Editing a nanobody against a Clostridium helix-turn-helix protein

The surface that the nanobody covers combines helices and loops from near both ends of the target chain, a helix-turn-helix domain-containing protein from Clostridium. All structures and outcomes here are computed rather than measured, with each design judged at its predicted interface.

Target sequence: MSKVLFLRRGYAIPQELVADKLGISRKTLRKKEKGEGDFTKSEMIAYTDILKNYDPELTVDEIFFN

Starting nanobody: QVQLVESGGGLVQAGGSLRLSCAASGFTFSRYAMHWYRQAPGKEREWVAAISAIDGTTHYADSVKGRFTISRDNAKNTVYLQMNSLKPEDTAVYYCNVFLREGPNVFVYYWGQGTQVTVSA

In silico complex, binder last:
């Protein structure tokens, strides 16, 4: 399980909310969260902005590159 | 110290209803999403439902959608699981759970001791 999926489920964030903000389908998001595709830089930034609503101290590095 | 105490389990006939409660303490309840999990005998613990802290959005496993409702009362530091149209396959120990960040790269699940739900045919 990727760290970003672990965090999304832990915060109970809707998959649809993330998919909409990233501009991708739920199916595509599900694949990328499972490691079956890479997030683009813009997607990582948008995902991090969503997660920061729940924990302002989170960073792109902590979520995607750790 | 974080404590989660589940209650409201019991024996019920198929088609019946139960309402589970989870009393929480030791953290700022209103800031965190709350979850219900369950574990049937001989199976892995599975996720059931979640409720977000920010907007109260709810999420459900496919197996319980339309039958179970998660809710929370921040004034009472309590999360609930209303279980309707119960089936024998819902028989399990039900756990509430909270996900906390305790530091950089330190993320922890806390669990209650669970409450037994038994659904007879």
């Amino acid at each position: 399980m990727s760290k970003v999926l672990f965090l999304r489920r832990g915060y109970a964030i809707p998959q649809e909310l993330v998919a909409d903000k990233l501009g991708i389908s739920r199916k595509t998001l599900r694949k990328k969260e499972k490691g079956e595709g890479d997030f683009t830089k813009s997607e990582m930034i948008a995902y991090t902005d969503i997660l920061k609503n729940y924990d302002p101290e989170l960073t792109v590095d902590e979520i995607f590159f750790n | 110290q974080v404590q989660l105490v589940e209650s409201g389990g019991g024996l019920v006939q198929a088609g019946g209803s139960l309402r589970l409660s989870c009393a929480a303490s030791g953290f700022t309840f209103s800031r965190y999403a709350m979850h219900w999990y369950r574990q049937a005998p001989g199976k892995e613990r599975e996720w059931v439902a979640a409720i977000s802290a920010i907007d109260g959005t709810t999420h459900y496993a496919d197996s319980v959608k339309g039958r179970f409702t998660i809710s929370r009362d921040n004034a009472k530091n309590t999360v609930y699981l209303q279980m309707n149209s119960l089936k024998p396959e819902d028989t399990a120990v039900y756990y509430c759970n909270v996900f906390l960040r305790e530091g950089p790269n330190v993320f922890v699940y806390y669990w209650g001791q669970g409450t037994q739900v038994t659904v007879s045919a």

Residues are numbered sequentially along each chain, not by an antibody scheme. On the target, the helical part of the surface includes Lys3, Phe6, Leu7, Gly10, Tyr11, Leu17, Asn53, Tyr54 and Glu62. The loops contribute residues such as Ala12, Pro14 and the stretch from Asp55 to Leu58.

Each round edits the parent, meaning the best design so far, and is compared with it. The starting nanobody, with its three binding loops CDR1, CDR2 and CDR3, cannot be placed on the target with confidence, so its residues have no dependable contacts.

1. What does F99L do in the nanobody's CDR3, where Phe99 has no established partner? The edit is predicted to be tolerated, ranking about level with the parent, which stays. The placement remains uncertain. Leucine gives up the aromatic ring but is still hydrophobic, which may be why little changes.

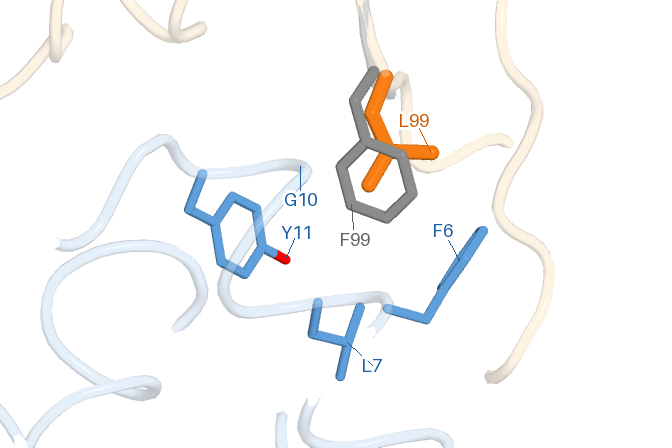
Close-up of F99L with target Phe6, Leu7, Gly10 and Tyr11, showing the old side chain in gray, the new one in orange and target residues in blue. The close-ups each come from a single predicted structure, whose polar contacts are dashed; some don't hold up in repeat predictions, and the text doesn't count them.

2. What if the same unplaced phenylalanine takes a positive charge, through F99K? Computed binding goes down, and the edit is dropped. There is still no reliable pose to inspect, but the contrast with leucine suggests that this position accepts a hydrocarbon side chain more readily than a charged one.

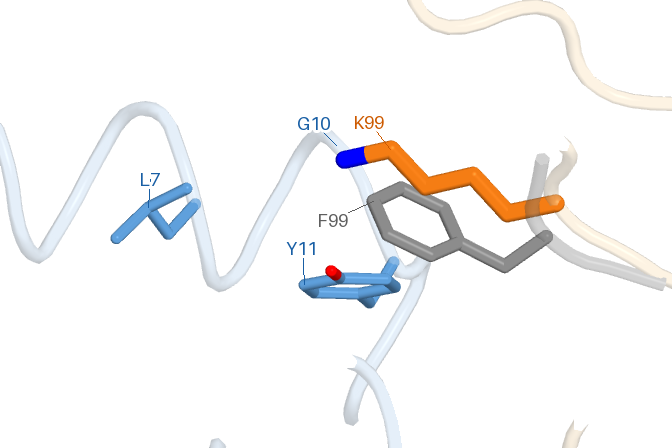
F99K near target Leu7, Gly10 and Tyr11, with the old binder laid onto the new pose.

3. How does H35D fare, putting a short acid in place of the nanobody's His35, a CDR1 residue with no known contacts at this stage? It comes out behind in the prediction, and the parent is kept. The variant has no settled position either. A carboxylate is costly to shield from water, but no contacts show whether that is the cause.

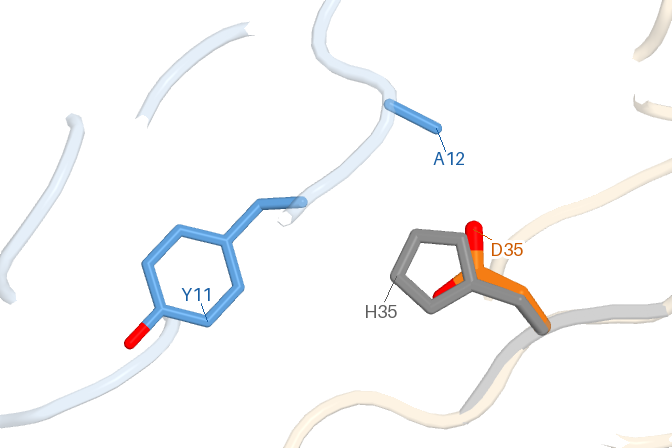
H35D near target Tyr11 and Ala12, with the old binder laid onto the new pose.

4. What follows from F107V, which trades a CDR3 ring of undetermined contacts for a small branched side chain? The modelled interaction gets weaker, so Phe107 stays. The binding arrangement is still unresolved. Valine offers much less surface than phenylalanine, and the missing ring is a plausible reason for the decline.

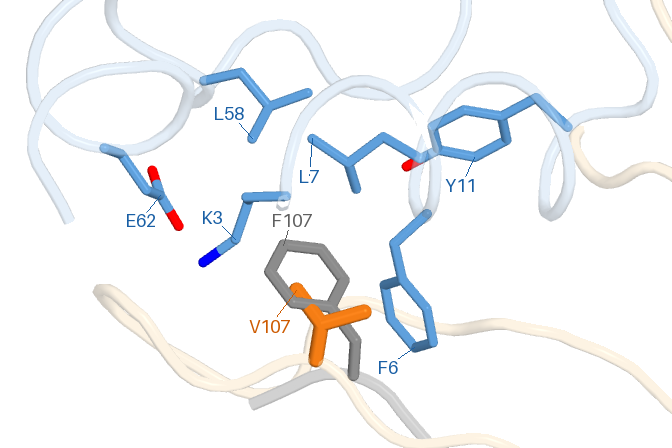
F107V among target Lys3, Phe6, Leu7, Tyr11, Leu58 and Glu62.

5. What happens when A33L/I51L/S52G/R101Y changes all three loops, at positions whose partners are undefined? The combination is inferior by the score and is set aside. It enlarges a small CDR1 residue, reshapes one CDR2 side chain, removes another and takes a positive charge from CDR3. With no trustworthy pose, the loss cannot be traced to any one of these.

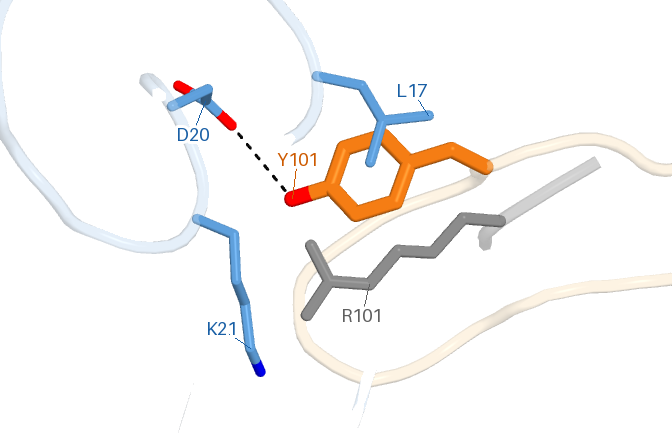
R101Y near target Leu17, Asp20 and Lys21, with the old binder laid onto the new pose.

6. Does T57S matter, removing a methyl group from the nanobody's Thr57 in CDR2, which has no assigned contacts? Computed binding is essentially unchanged, and the parent stands. Both residues are small and carry a hydroxyl, so a neutral result is chemically reasonable, although the docking remains too uncertain to explain it.

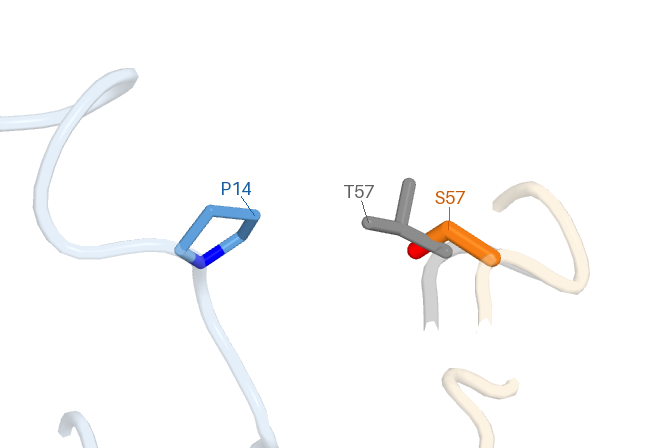
T57S beside target Pro14.

7. What is the effect of P104H on CDR3, where the contacts of Pro104 are also unknown? The prediction puts variant and parent roughly even, so the edit is not carried forward. Replacing proline frees the backbone and histidine adds a polar ring, yet no convincing pose emerges.

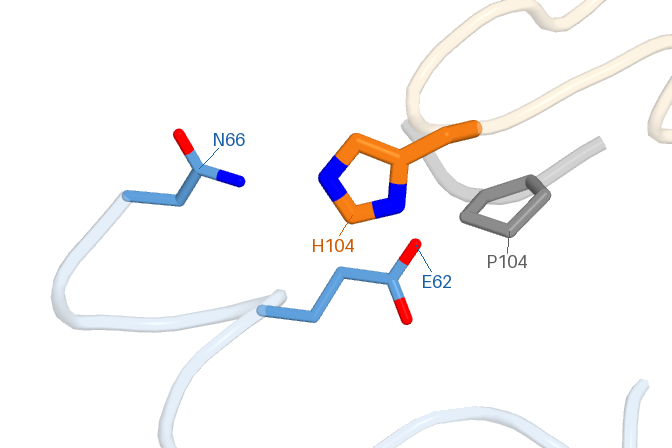
P104H near target Glu62 and Asn66.

8. How does the nanobody respond to A50N/F99H/R101K/F107V, one edit in CDR2 and three in CDR3, none at a position with established contacts? The set is predicted to be damaging, and the parent remains. The complex is again poorly defined. F107V has already lowered computed binding alone, and histidine makes position 99 more polar, so either could contribute, but this round does not separate the edits.

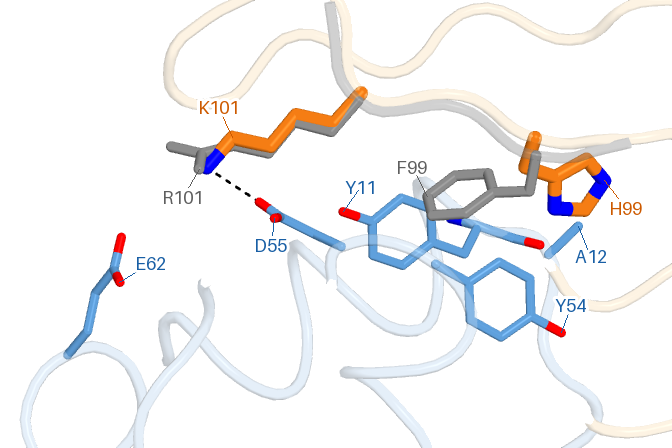
F99H and R101K with target Tyr11, Ala12, Tyr54, Asp55 and Glu62, the old binder laid onto the new pose.

9. What does Y32K bring to CDR1, exchanging a tyrosine with no defined partner for a flexible, positively charged side chain? Computed binding goes up, and this design becomes the parent. The nanobody now has a credible pose, in which Lys32 forms a salt bridge with target Asp55. This loop of the target is acidic, and pairing with it probably helps fix the nanobody in one orientation.

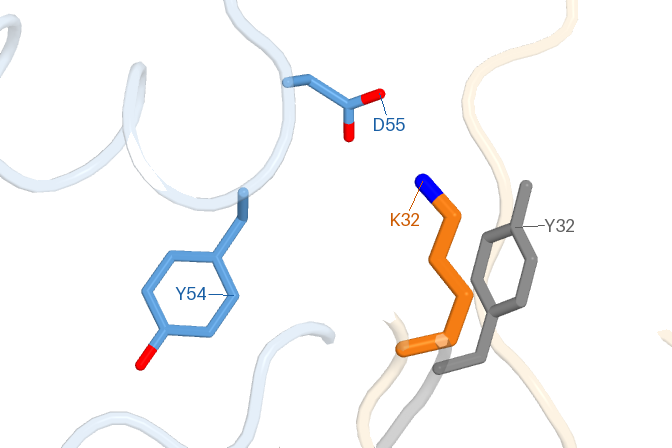
Y32K beside target Tyr54 and Asp55.

10. In this parent, the nanobody's Phe99 lies against target Phe6, Leu7, Gly10 and Tyr11. What does F99E do there? The modelled interaction gets much weaker, and the edit is discarded. The nanobody can no longer be placed reliably. That helical face is largely nonpolar, so glutamate would probably shed water without finding a compensating charge, while the packing of the ring is lost.

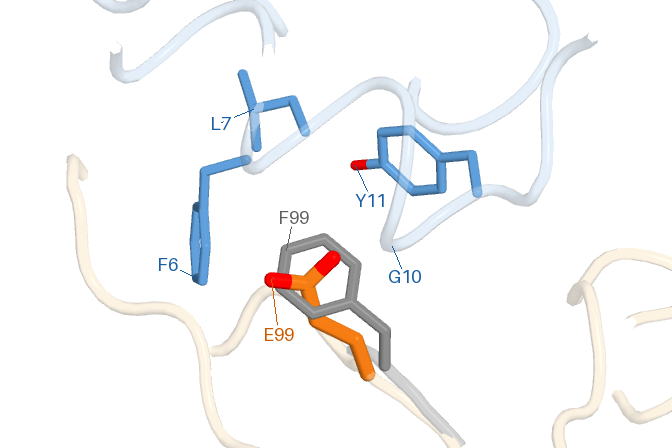
F99E with target Phe6, Leu7, Gly10 and Tyr11, the variant laid onto the earlier design's pose.

11. How does the uncharged amide of F99Q compare with Phe99 on that same helical face? It falls far behind in the prediction, and the pose again becomes uncertain, so Phe99 is retained. Charge alone therefore seems not to explain the glutamate result. Together with the tolerated leucine and the unfavorable lysine, both tried on the starting design, this points to a need for hydrophobic bulk.

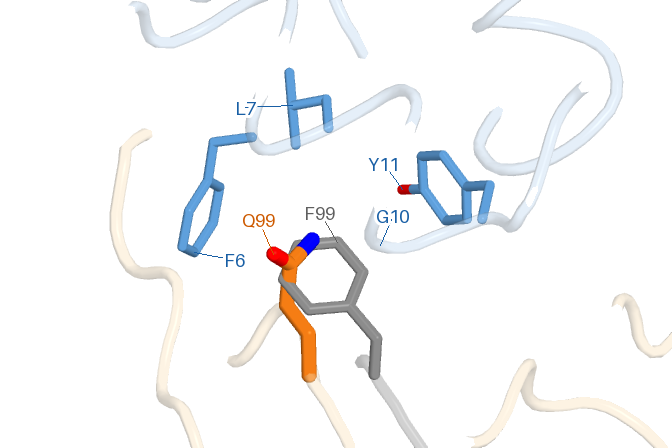
F99Q with target Phe6, Leu7, Gly10 and Tyr11.

12. The nanobody's Ser52, in CDR2, makes a hydrogen bond to target Tyr54. What comes of adding a methyl group with S52T? Computed binding goes up sharply, making this the new parent. Thr52 packs against target Asn53 and Tyr54 in place of that hydrogen bond, and the surrounding interface shifts. The nanobody's Ala33 leaves target Tyr11 to rest on target Tyr54 and form a backbone-to-backbone hydrogen bond with it, while Lys32 adds packing against target Asp55. The nanobody's His35 loses its hydrogen bond to the backbone of target Gly10, and its Ile54 loses touch with target Tyr54. The methyl group probably favors a snugger seating of CDR1 and CDR2 that outweighs these losses.

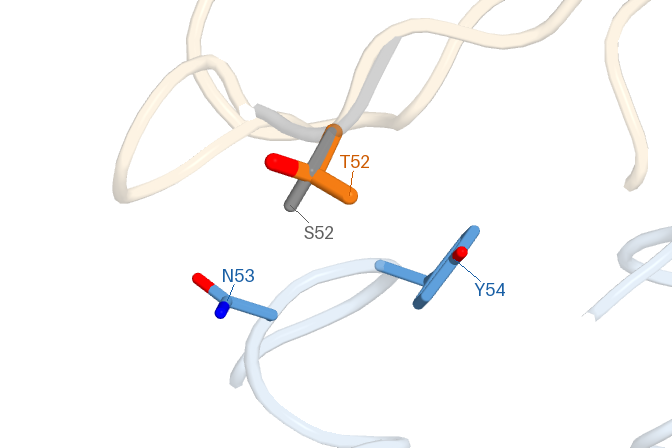
S52T against target Asn53 and Tyr54, with the old binder laid onto the new pose.

13. Phe107 of the nanobody rests on target Phe6, Leu7 and Leu58. What is the result of F107L, which substitutes an aliphatic side chain? The variant is far inferior by the score and is not kept. Its position on the target is no longer well defined. Hydrophobicity alone appears insufficient here, perhaps because leucine lacks the reach and flat face that let a ring span this patch.

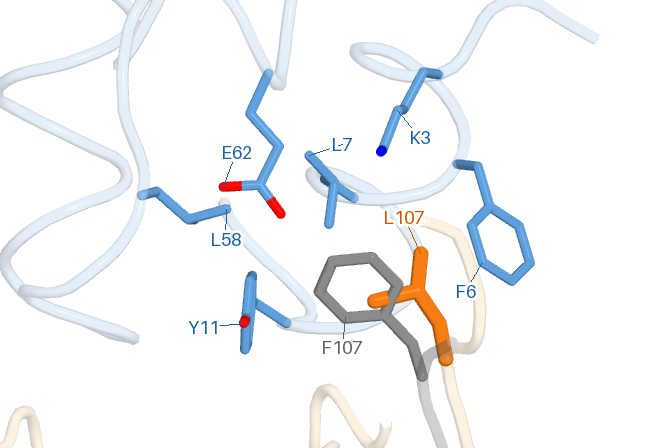
F107L among target Lys3, Phe6, Leu7, Tyr11, Leu58 and Glu62.

14. What does F107V do in the present parent, where the ring it replaces touches target Phe6, Leu7 and Leu58? Computed binding drops steeply, leaving the parent in place. No dependable pose survives. Valine is shorter still than leucine, and the result agrees with round 4, strengthening the inference that this position needs an aromatic ring.

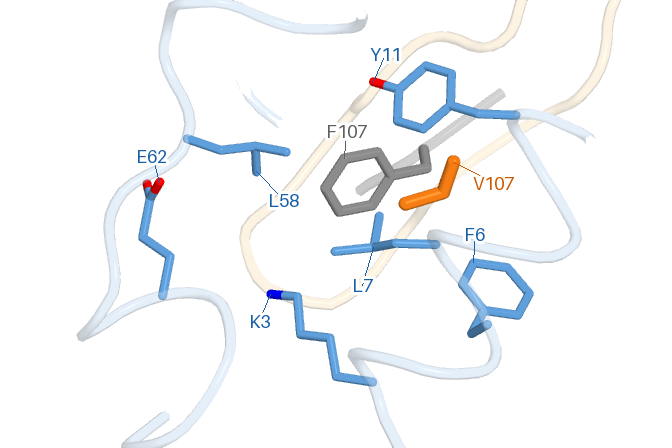
F107V with target Lys3, Phe6, Leu7, Tyr11, Leu58 and Glu62.

15. In CDR2, the nanobody's Ile54 shares a backbone hydrogen bond with target Asn53 and packs against that residue and Pro56, while His59 touches target Pro14 and Leu17. In CDR3, Phe107 covers target Phe6, Leu7 and Leu58, and Tyr109 lies over target Gly10. How does I54V/H59L/F107Y/Y109F fare? The set is predicted to be advantageous and becomes the parent. Tyr107 keeps target Phe6 and Leu7, gives up Leu58 and gains a hydrogen bond to Glu62. Val54 loses target Pro56 but keeps its contacts with Asn53 and adds a hydrogen bond to it from the backbone. Leu59 retains only target Leu17, and Phe109 stays over Gly10. Elsewhere, Thr52 gains a hydrogen bond to target Asn53, Phe99 picks up target Leu7 again, and His35 loses a hydrogen bond to the backbone of target Tyr11. The added polar contacts, made with a ring still at position 107, may explain the gain, but no single edit can be credited.

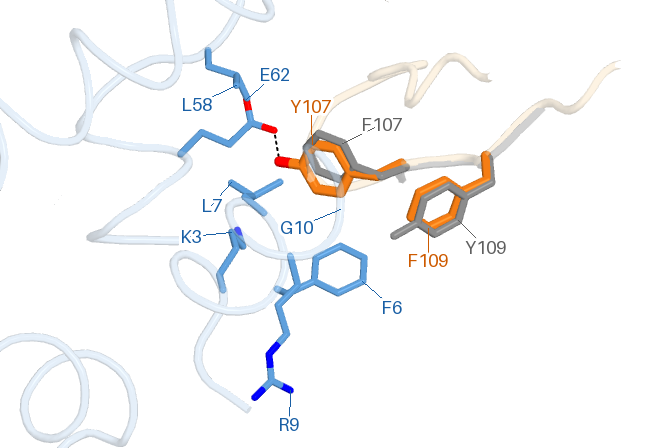
F107Y and Y109F with target Lys3, Phe6, Leu7, Arg9, Gly10, Leu58 and Glu62.

16. The nanobody's Thr52 and Asp55 both hydrogen-bond to target Asn53, and Thr52 also packs against it and Tyr54. Phe99 covers target Phe6, Leu7, Gly10 and Tyr11, while Arg101 forms salt bridges with target Glu57 and Glu62. What does T52L/D55S/F99M/R101L do to this arrangement? The modelled interaction gets far weaker, and the parent is retained. The variant cannot be docked with confidence. Leucine can supply neither threonine's hydroxyl nor arginine's charge, serine is shorter than aspartate, and methionine is hydrophobic but has no ring. Any of these could matter, and their shares are unknown.

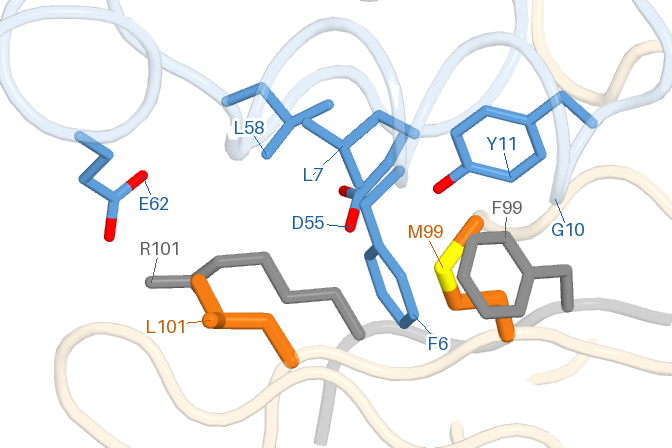
F99M and R101L with target Phe6, Leu7, Gly10, Tyr11, Asp55, Leu58 and Glu62.

The best design overall is the one from round 15, carrying Y32K/S52T/I54V/H59L/F107Y/Y109F. It comes out far ahead of the start in the prediction, and its interface is modelled with confidence.

Final nanobody: QVQLVESGGGLVQAGGSLRLSCAASGFTFSRKAMHWYRQAPGKEREWVAAITAVDGTTLYADSVKGRFTISRDNAKNTVYLQMNSLKPEDTAVYYCNVFLREGPNVYVFYWGQGTQVTVSA

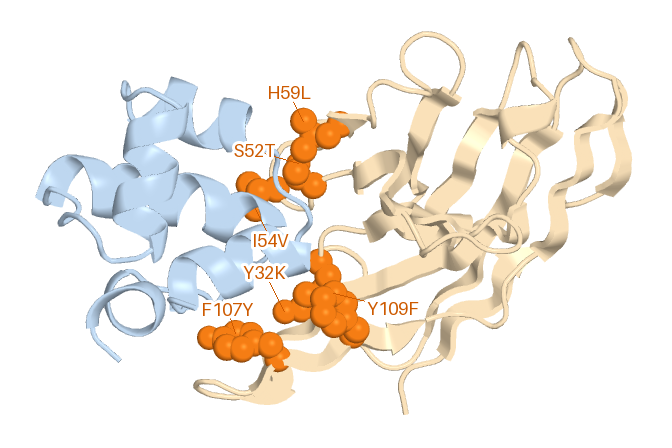
The whole final complex, with the target in pale blue, the binder in pale orange and the side chains that differ from the start as orange spheres.

Against the target's helical face of Phe6, Leu7, Gly10 and Tyr11, the predictions favor hydrophobic bulk at nanobody position 99 and an aromatic ring at 107. Phenylalanine serves at 99, where leucine is tolerated only as far as the uncertain starting design can show. Tyrosine at 107 can also reach target Glu62. The nanobody's His35, Phe109, Leu59 and framework Trp47 extend the packing to target Tyr11, Gly10, Leu17 and Ala12, respectively.

For the target's acidic residues, the predictions favor positive partners. Lys32, whose benefit is seen in isolation, pairs with target Asp55 and Glu57 in the final model. Arg101 pairs with target Glu57 and Glu62, although it is never edited alone. Around target Asn53 and Tyr54, the favored arrangement is a compact threonine at nanobody position 52, with backbone hydrogen bonds from the nanobody's Ala33, Ala53 and Val54.

The predictions argue against charged or polar side chains at nanobody position 99, leucine or valine at 107, and, on weaker structural evidence, aspartate at 35. Overall, they favor a binder that lays rings on the nonpolar helix, sets positive charges beside the acidic residues and brings its backbone close to target Asn53 and Tyr54.